# Side-chain swaps in a minibinder against crab SDR family member 11

The target is dehydrogenase/reductase SDR family member 11 from Eubrachyura.

Target sequence: MKCDLTKDDQVLDMFARIKQDLGGVDVCINNAGMSVVKSLLEGTPEDWRKILDLNVVALCLCTREAVASMKERGVDGHIIHINSINGHCIPPQPVSHFYTGTKHMVTALTEALRQELRQANSNIKISAISPGLVETEFLMRAGRTPEAARQMYQEMPSLQADDVTDSLIHALSAPPHVQVHDIIVRPAKSVN

Starting binder: GAPVFSLEEIRELVSIPFARRFEARARAADDDDDDDDDDDDDFWSFDAVLILRRPSSPSSSSSADLNFNAVAVFDDDEFVEEMSRAMRRIARRN

Modelled complex:
Amino acid sequence: MKCDLTKDDQVLDMFARIKQDLGGVDVCINNAGMSVVKSLLEGTPEDWRKILDLNVVALCLCTREAVASMKERGVDGHIIHINSINGHCIPPQPVSHFYTGTKHMVTALTEALRQELRQANSNIKISAISPGLVETEFLMRAGRTPEAARQMYQEMPSLQADDVTDSLIHALSAPPHVQVHDIIVRPAKSVN
Amino acid sequence: GAPVFSLEEIRELVSIPFARRFEARARAADDDDDDDDDDDDDFWSFDAVLILRRPSSPSSSSSADLNFNAVAVFDDDEFVEEMSRAMRRIARRN
């Protein structure tokens, strides 16, 4: 289904349609993210607000609505945030720094939600998956020789998308008494 | 009825939006194009939420056999269509 996650009314309508079509939410995987390619000193308030609206506000709103569905229906559901290693460390590239700030906020909000759910005696689980660099088909495609692509990946060790999926499935399939809190997964040879 | 997916089929489905999110990020990080000095559109964005619902779910998630109805949510019609095709393909294999 289509939804602009930065539009609060569209997000609320989305959850209303999910209730109508599926009967509610048992697992919500927040997999939205954006950044601009600008340093903190070159960024603009307009860009910063857009990044916050998607990476933080939309994540919070989807989470709140998903938890409301789980509580209304008495379901021990699961919230999963696709975070980043940039929720746990600060990379040296200045163009990543505002994005890094928003991912640190996601790390804090993950722990905050965990505490609120336990304080409410809820069995709803919250997890984050925090991957490092992931290889994509874009870097393997047009305009690059196989040799140039190979050298770039030797200089920038990366994960595969399936490695992120494996981490998510591990968290989702944990037994009822286990809550995987955060999985930080890096390429083994990554300096960062 | 909406199709029901096993955990292994969910693995296949969630890999699609993960690959697309990381592709969008990689495209923005590749700034080798020096013929455009206007950088006002140098950004990446990927809007996705994946919603799972257990068919006839109990009040607790104690089952080891995890099966789900699934909805993938995007802000892009092409991703909605890609995901719809993948869901139909996987459901047809059952």

Every structure and binding outcome here comes from calculation, not experiment.

## V14T, F22L, E23D and S61D

The starting binder is the first template. Its V14 touches target T165, F22 sits against target P131, V134 and V164, and E23 meets target T136 and F138. S61 has no lasting partner.

Predicted affinity falls sharply. T14 shifts to target L168, and D23 gains hydrogen bonds but lies near the negative target E137. The smaller leucine at 22 keeps only V134, and binder S15 loses its hydrogen bonds, so thinner packing and lost polar contacts may both contribute.

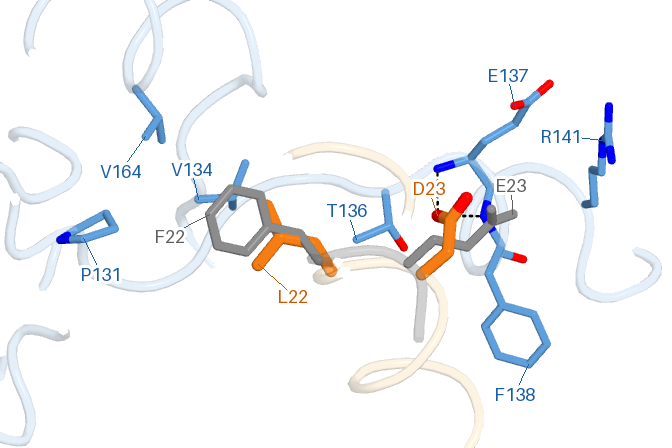
F22L and E23D near target V134, T136, E137 and F138, with old side chains gray, new ones orange and target residues blue. Here and below, any dashes link polar atoms that lie close in one sampled model; a bond that most other predictions lack is treated as absent in the text.

## S15T, E23R and V80E

Binder S15 hydrogen-bonds to target D162 and T165, E23 rests on target T136 and F138, and V80 lies against target M1 and K2.

The mutant ranks worse. T15 adds packing but bonds only to T165, E80 bonds to M1 but leaves K2, and R23 finds no steady partner. Binder R21 also releases target N31 and I82. These losses probably outweigh the gains.

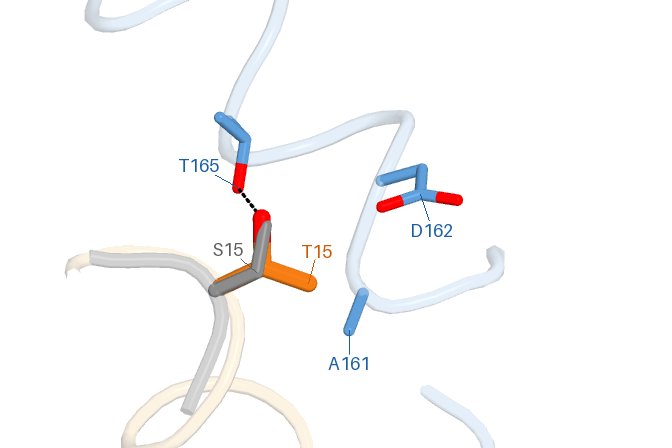
S15T beside target A161, D162 and T165.

## F22I, A48F, I51M and R53Y

Binder F22 covers the patch around target V134, and A48 pairs with the backbone of target N31 and A32. I51 contacts target F15, I18, V25 and C28, while R53 salt-bridges target D26 and bonds to the backbone of target L22.

The calculation strongly disfavors this set, and the pose shifts. I22 moves to target E135 and T136, F48 reaches nothing new, and M51 loses C28. Tyrosine cannot replace arginine's charge pairing, a plausible part of the cost.

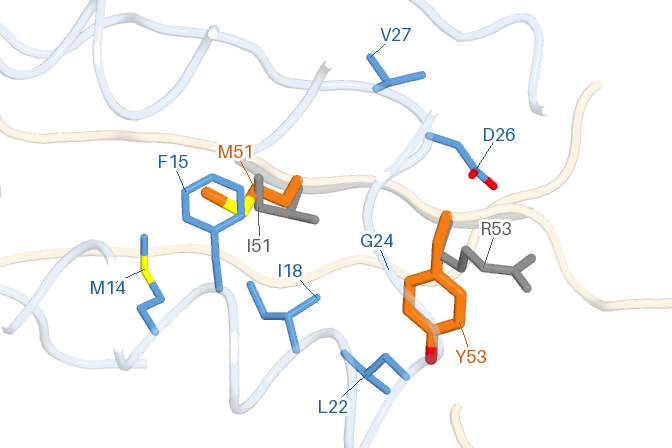
I51M and R53Y among target F15, I18, L22 and D26.

## S15N, R27I, L66N and F74D

In the template, S15 bonds to target D162 and T165, R27 leans on target F138, L66 touches target S173, and F74 pairs with the backbone of target M1 and C3.

This mutant comes out far behind in the prediction. With no reliable pose, contacts cannot explain why, though aspartate is generally a poor strand former and might unsettle position 74.

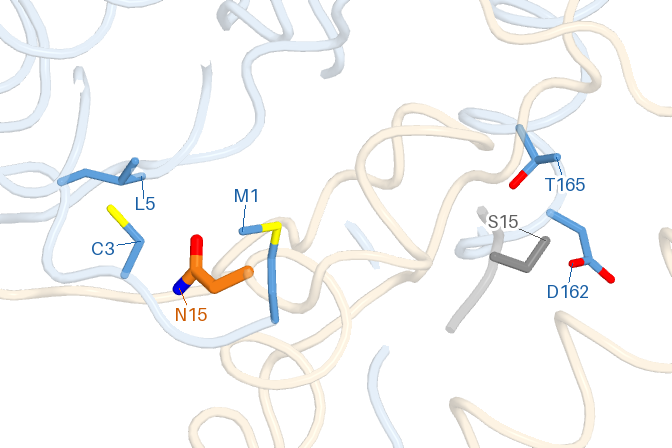
S15N, overlaid on the template's pose, near target D162 and T165.

## I10V, W44L, F46H and A48S

Binder I10 grazes target I169, while W44 spreads over target G33, M34, S35 and Y99. F46 and A48 make backbone bonds along target N31 to G33.

The predicted effect is negative. The backbone bonds survive, and S48 trades packing on N31 for a hydrogen bond. L44 loses all the packing of the broad tryptophan ring, the likeliest cost.

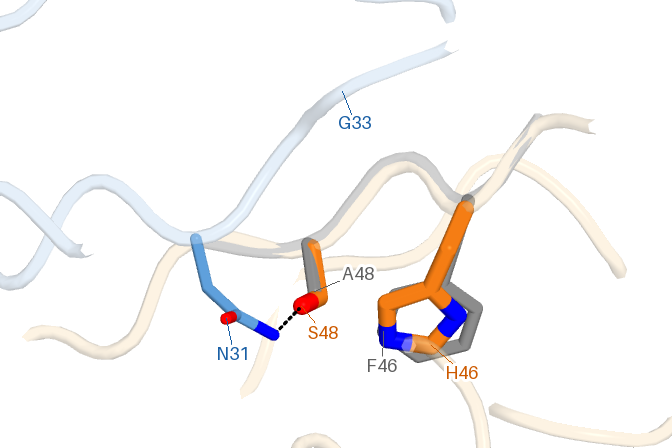
A48S and F46H alongside target N31 and G33.

## L7I, E23Q, D47E and F68L

Binder L7 touches target I169, E23 meets target T136 and F138, and F68 rests on target L172. D47 contacts target L5 and L54, close to the like-charged target D4.

The mutant ranks far worse. I7 holds its contact, but Q23 and L68 lose theirs, and E47, still acidic, only brushes target A32. Losing contact at several sites together probably accounts for the drop.

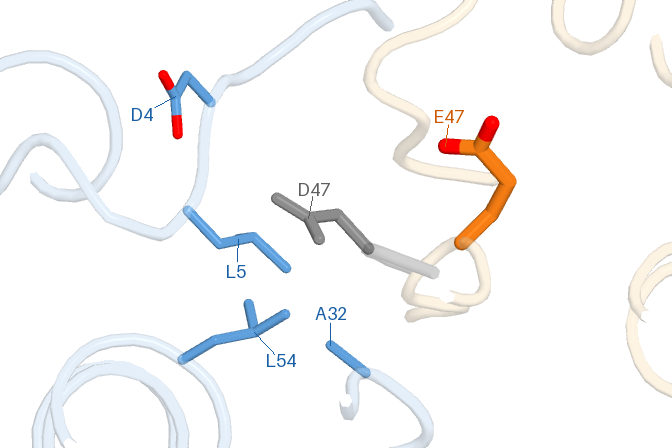
D47E with target D4, L5, A32 and L54.

## R11Y, F18H, L50E and L52A

Binder R11 salt-bridges target D166, and F18 nestles among target N31, I82, V164, T165 and L168. L50 and L52 lie on target I29 and V27 while pairing with the target's backbone.

Predicted affinity drops steeply, and no dependable complex emerges. Removing a salt bridge and making three hydrophobic residues polar or small could each do harm, but their effects cannot be separated.

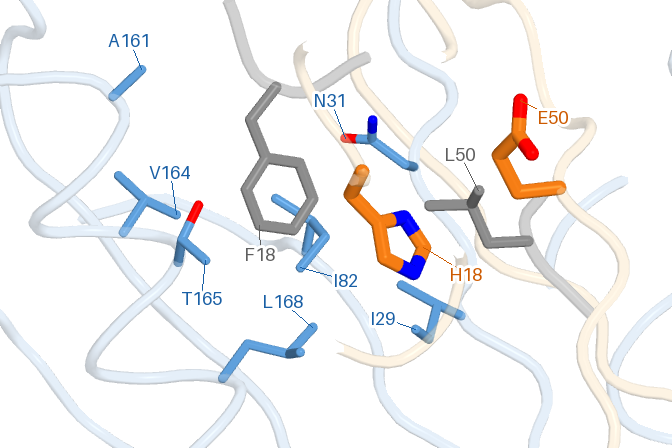
F18H and L50E, overlaid on the template's pose, near target I29, I82, V164 and L168.

## I10W, R27V, W44F and F74Q

Binder I10 skims target I169, R27 touches target F138, W44 covers target G33 to S35 and Y99, and F74 bonds to the backbone of target M1 and C3.

The predicted effect is strongly negative. The binder's placement is uncertain, so there are no trustworthy contacts to explain the result.

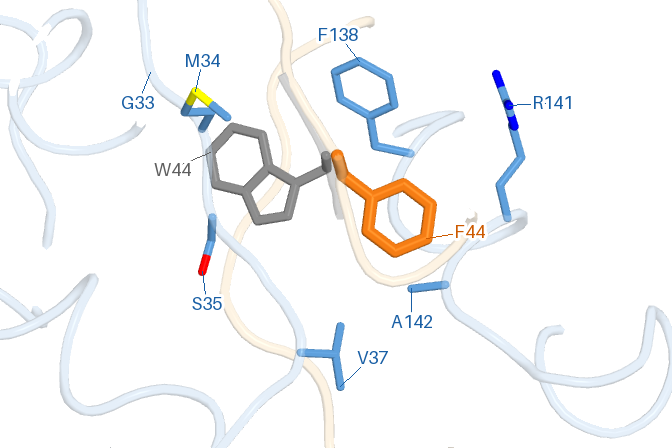
W44F near target G33, M34 and S35.

## L7Q, E23M and R27H

All three positions lie on the binder's first helix. L7 meets target I169, E23 touches target T136 and F138, and R27 also touches F138.

The mutant lands well behind in the prediction. Q7 keeps I169, M23 keeps only F138, and H27 loses contact. A looser hold around F138 may contribute, although these modest changes hardly explain so large a fall.

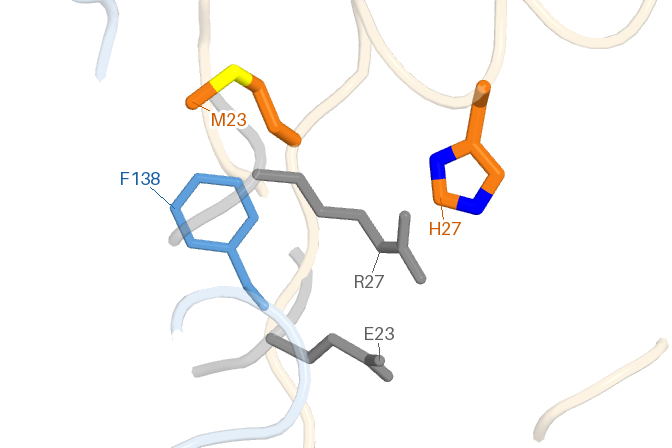
E23M and R27H near target F138, with the old binder overlaid on the new pose.

## V14I, D47Q and S59R

Binder V14 touches target T165, and D47 sits against target L5 and L54 near the acidic target D4. S59 makes no steady contact.

Predicted affinity rises, and this mutant becomes the template. The larger I14 reaches target L168 as well as T165. Q47 keeps its packing and hydrogen-bonds to D4 and the L5 backbone, while R59 stays free. Replacing charge repulsion with a neutral amide's bonds is an attractive explanation, but no mutant isolates it.

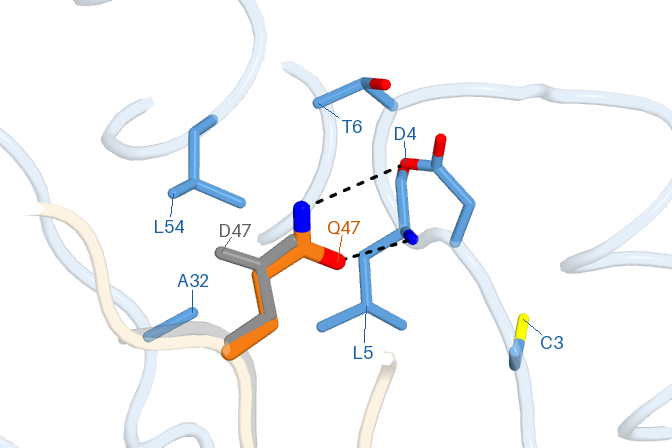
D47Q beside target D4, L5 and L54.

## R21L, F43L, R53E and F74H

Binder R21 bonds to target N31, and F43 contacts target M34 and V36. R53 salt-bridges target D26, and F74 pairs with target M1 and C3.

The calculation heavily disfavors the mutant. L43 keeps its contacts, but leucine at 21 cannot offer a side-chain hydrogen bond, and H74 pairs only with C3. E53 barely reaches its neighbors, probably because an acid is unwelcome beside D26.

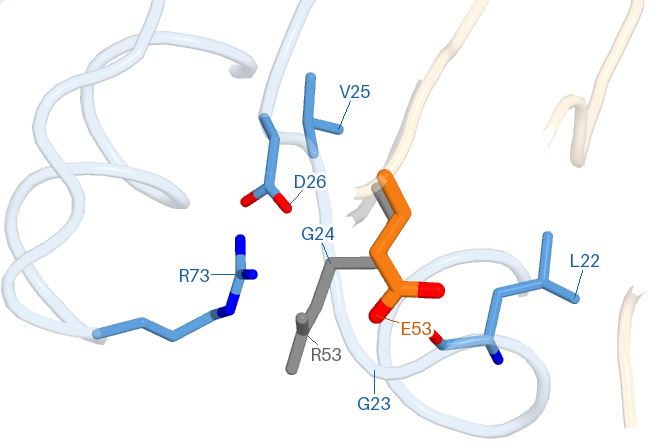
R53E near target L22, D26 and R73.

## F22G, W44M, R53Y and D77W

Binder F22 now touches target V134, T136, E137 and A161, and W44 covers target G33 to S35 and Y99. R53 and D77 form salt bridges with target D26 and K2, respectively.

This combination ranks much worse. G22 scarcely touches the target, M44 retains only its backbone bond, and Y53 and W77 pack without charge pairing. Losing two aromatic surfaces and two salt bridges probably adds up.

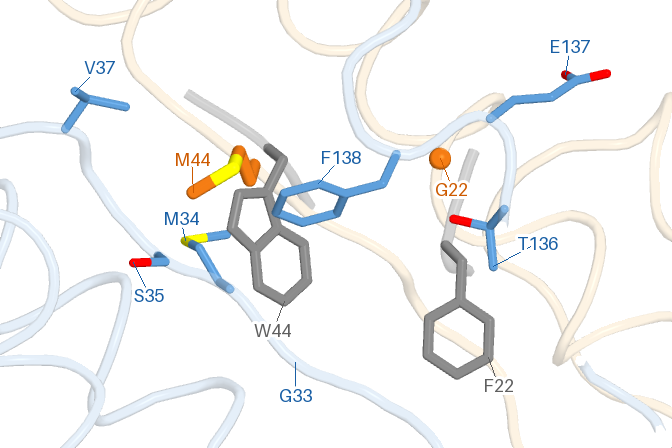
W44M and F22G near target M34, S35, T136 and F138.

## A2L, S15T, D42G and S45R

Binder A2 has no steady partner, and S15 bonds to target D162 and T165. D42 packs and backbone-pairs with target V37, while S45 grazes target G33, M34 and L54.

The mutant comes out ahead in the prediction, and all four swaps enter the template. L2 reaches target L22, R45 lies on M34 and L54, and G42 keeps the backbone bond. T15 adds packing on target A161 and D162, this time keeping both hydrogen bonds. Extra packing likely helps, but S15T also appeared in a disfavored mutant, so its own value is unclear.

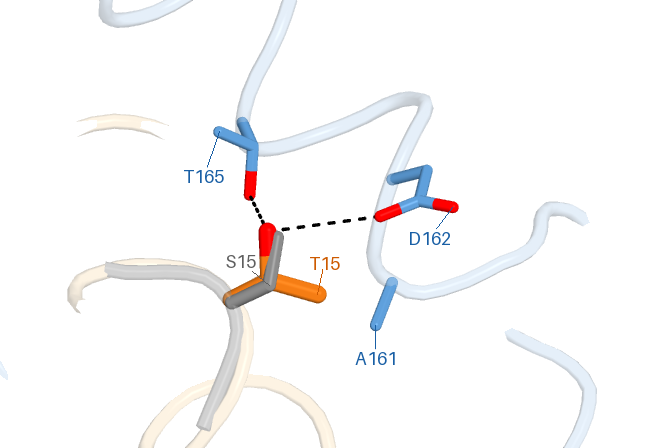
S15T against target A161, D162 and T165.

## R21Q, D32E and D75N

Binder R21 bonds to target N31 near the positive target K103. D32 brushes target R141, and D75 pairs with the backbone of target C3.

Predicted affinity is essentially unchanged, and the template stays. Q21 and N75 preserve those bonds, while E32 only grazes target V37. Removing the like charge near K103 brings no evident gain in this combination.

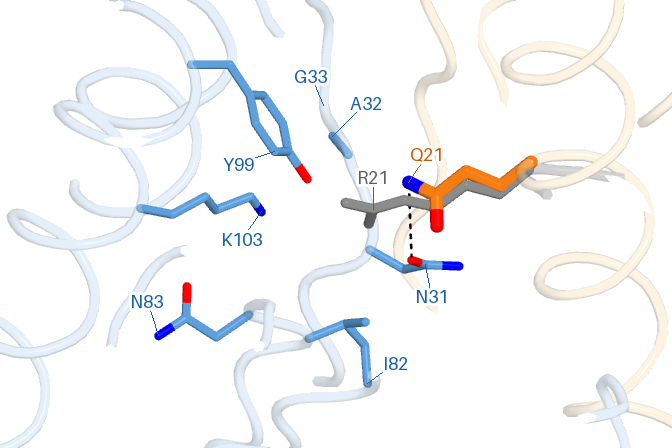
R21Q near target N31 and K103.

## R11K, L52E and N69L

Binder R11 salt-bridges target D166 and touches target T165 and I169. L52 rests on target V27, and N69 skims target L22.

The mutant ranks far worse and has no credible pose to inspect. Lysine preserves the charge at 11, so suspicion falls more on placing glutamate against hydrophobic V27, near the acidic target D26.

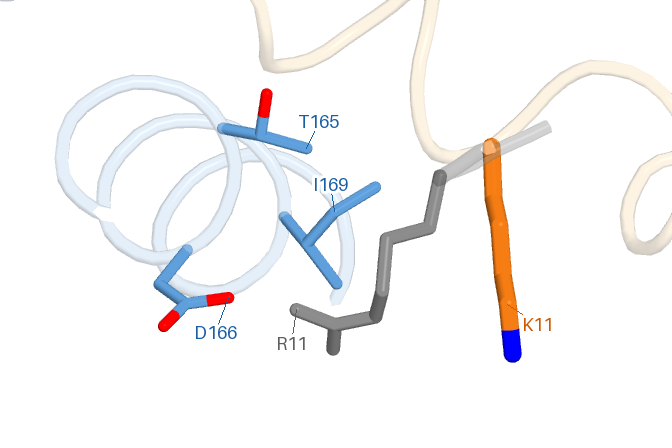
R11K, overlaid on the template's pose, beside target T165, D166 and I169.

## P17N, D33Q, Q47Y and I51V

Binder P17 and D33 lightly touch target N31 and R141, respectively. Q47 bonds to target D4 and L5, and I51 contacts target I18, V25 and C28.

Predicted affinity falls. N17 gains a bond to N31, but Q33 loses contact and the shorter V51 misses C28. Y47 packs widely without glutamine's hydrogen bonds, suggesting that bulk may not replace them.

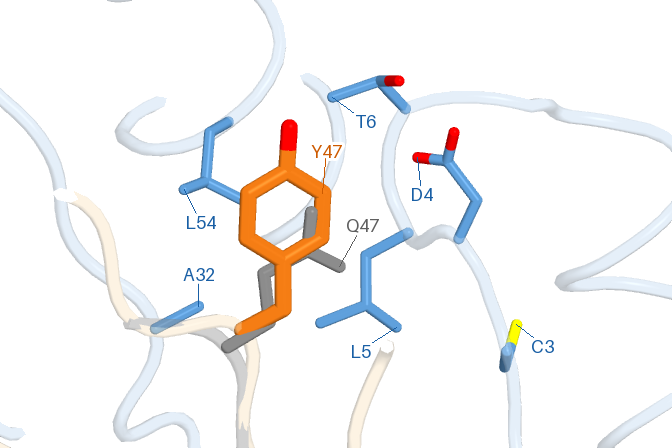
Q47Y among target D4, L5, T6 and L54.

## What the predictions favor for this target

The best design carries A2L, V14I, S15T, D42G, S45R, D47Q and S59R. It ranks far better than the start, with a confidently predicted interface.

Final binder: GLPVFSLEEIRELITIPFARRFEARARAADDDDDDDDDDDDGFWRFQAVLILRRPSSPRSSSSADLNFNAVAVFDDDEFVEEMSRAMRRIARRN

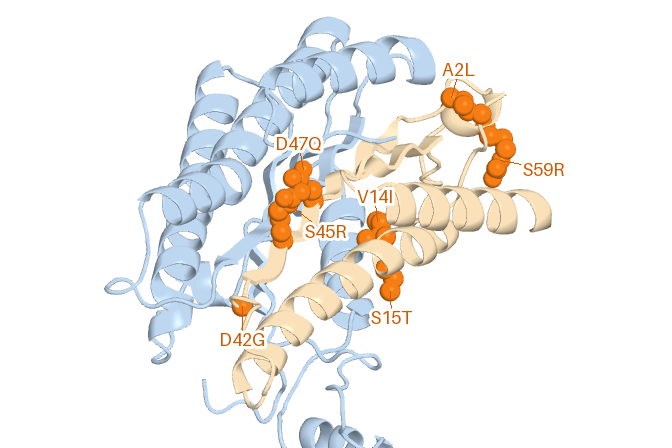
The final complex, with the target pale blue, the binder pale orange and the changed side chains as orange spheres.

The predictions favor a binder that pairs backbones with the target, through binder residues 42 to 54 along target D26 to V37 and residues 72 to 75 along target M1 to C3. Side chains matter too: binder W44 supplies a broad ring near target Y99, and L50, I51 and L52 supply hydrophobic bulk.

On the binder's first helix, the favored pattern is I14, F18 and F22 against the surface around target V164, T165 and L168, with a small hydroxyl-bearing residue at 15. Binder R11, R53 and D77 complement target D166, D26 and K2. Glutamine suits position 47 beside target D4, and arginine or glutamine at 21 can bond to target N31. Leucine at 2 and arginine at 45 add peripheral packing.

The calculations argue against shrinking the aromatic residues, placing acids at 47, 50, 52 or 53, and giving up salt bridges. Every mutant altering position 23 or 74 also ranks worse. Because swaps always come in groups, these preferences for individual positions remain inferences.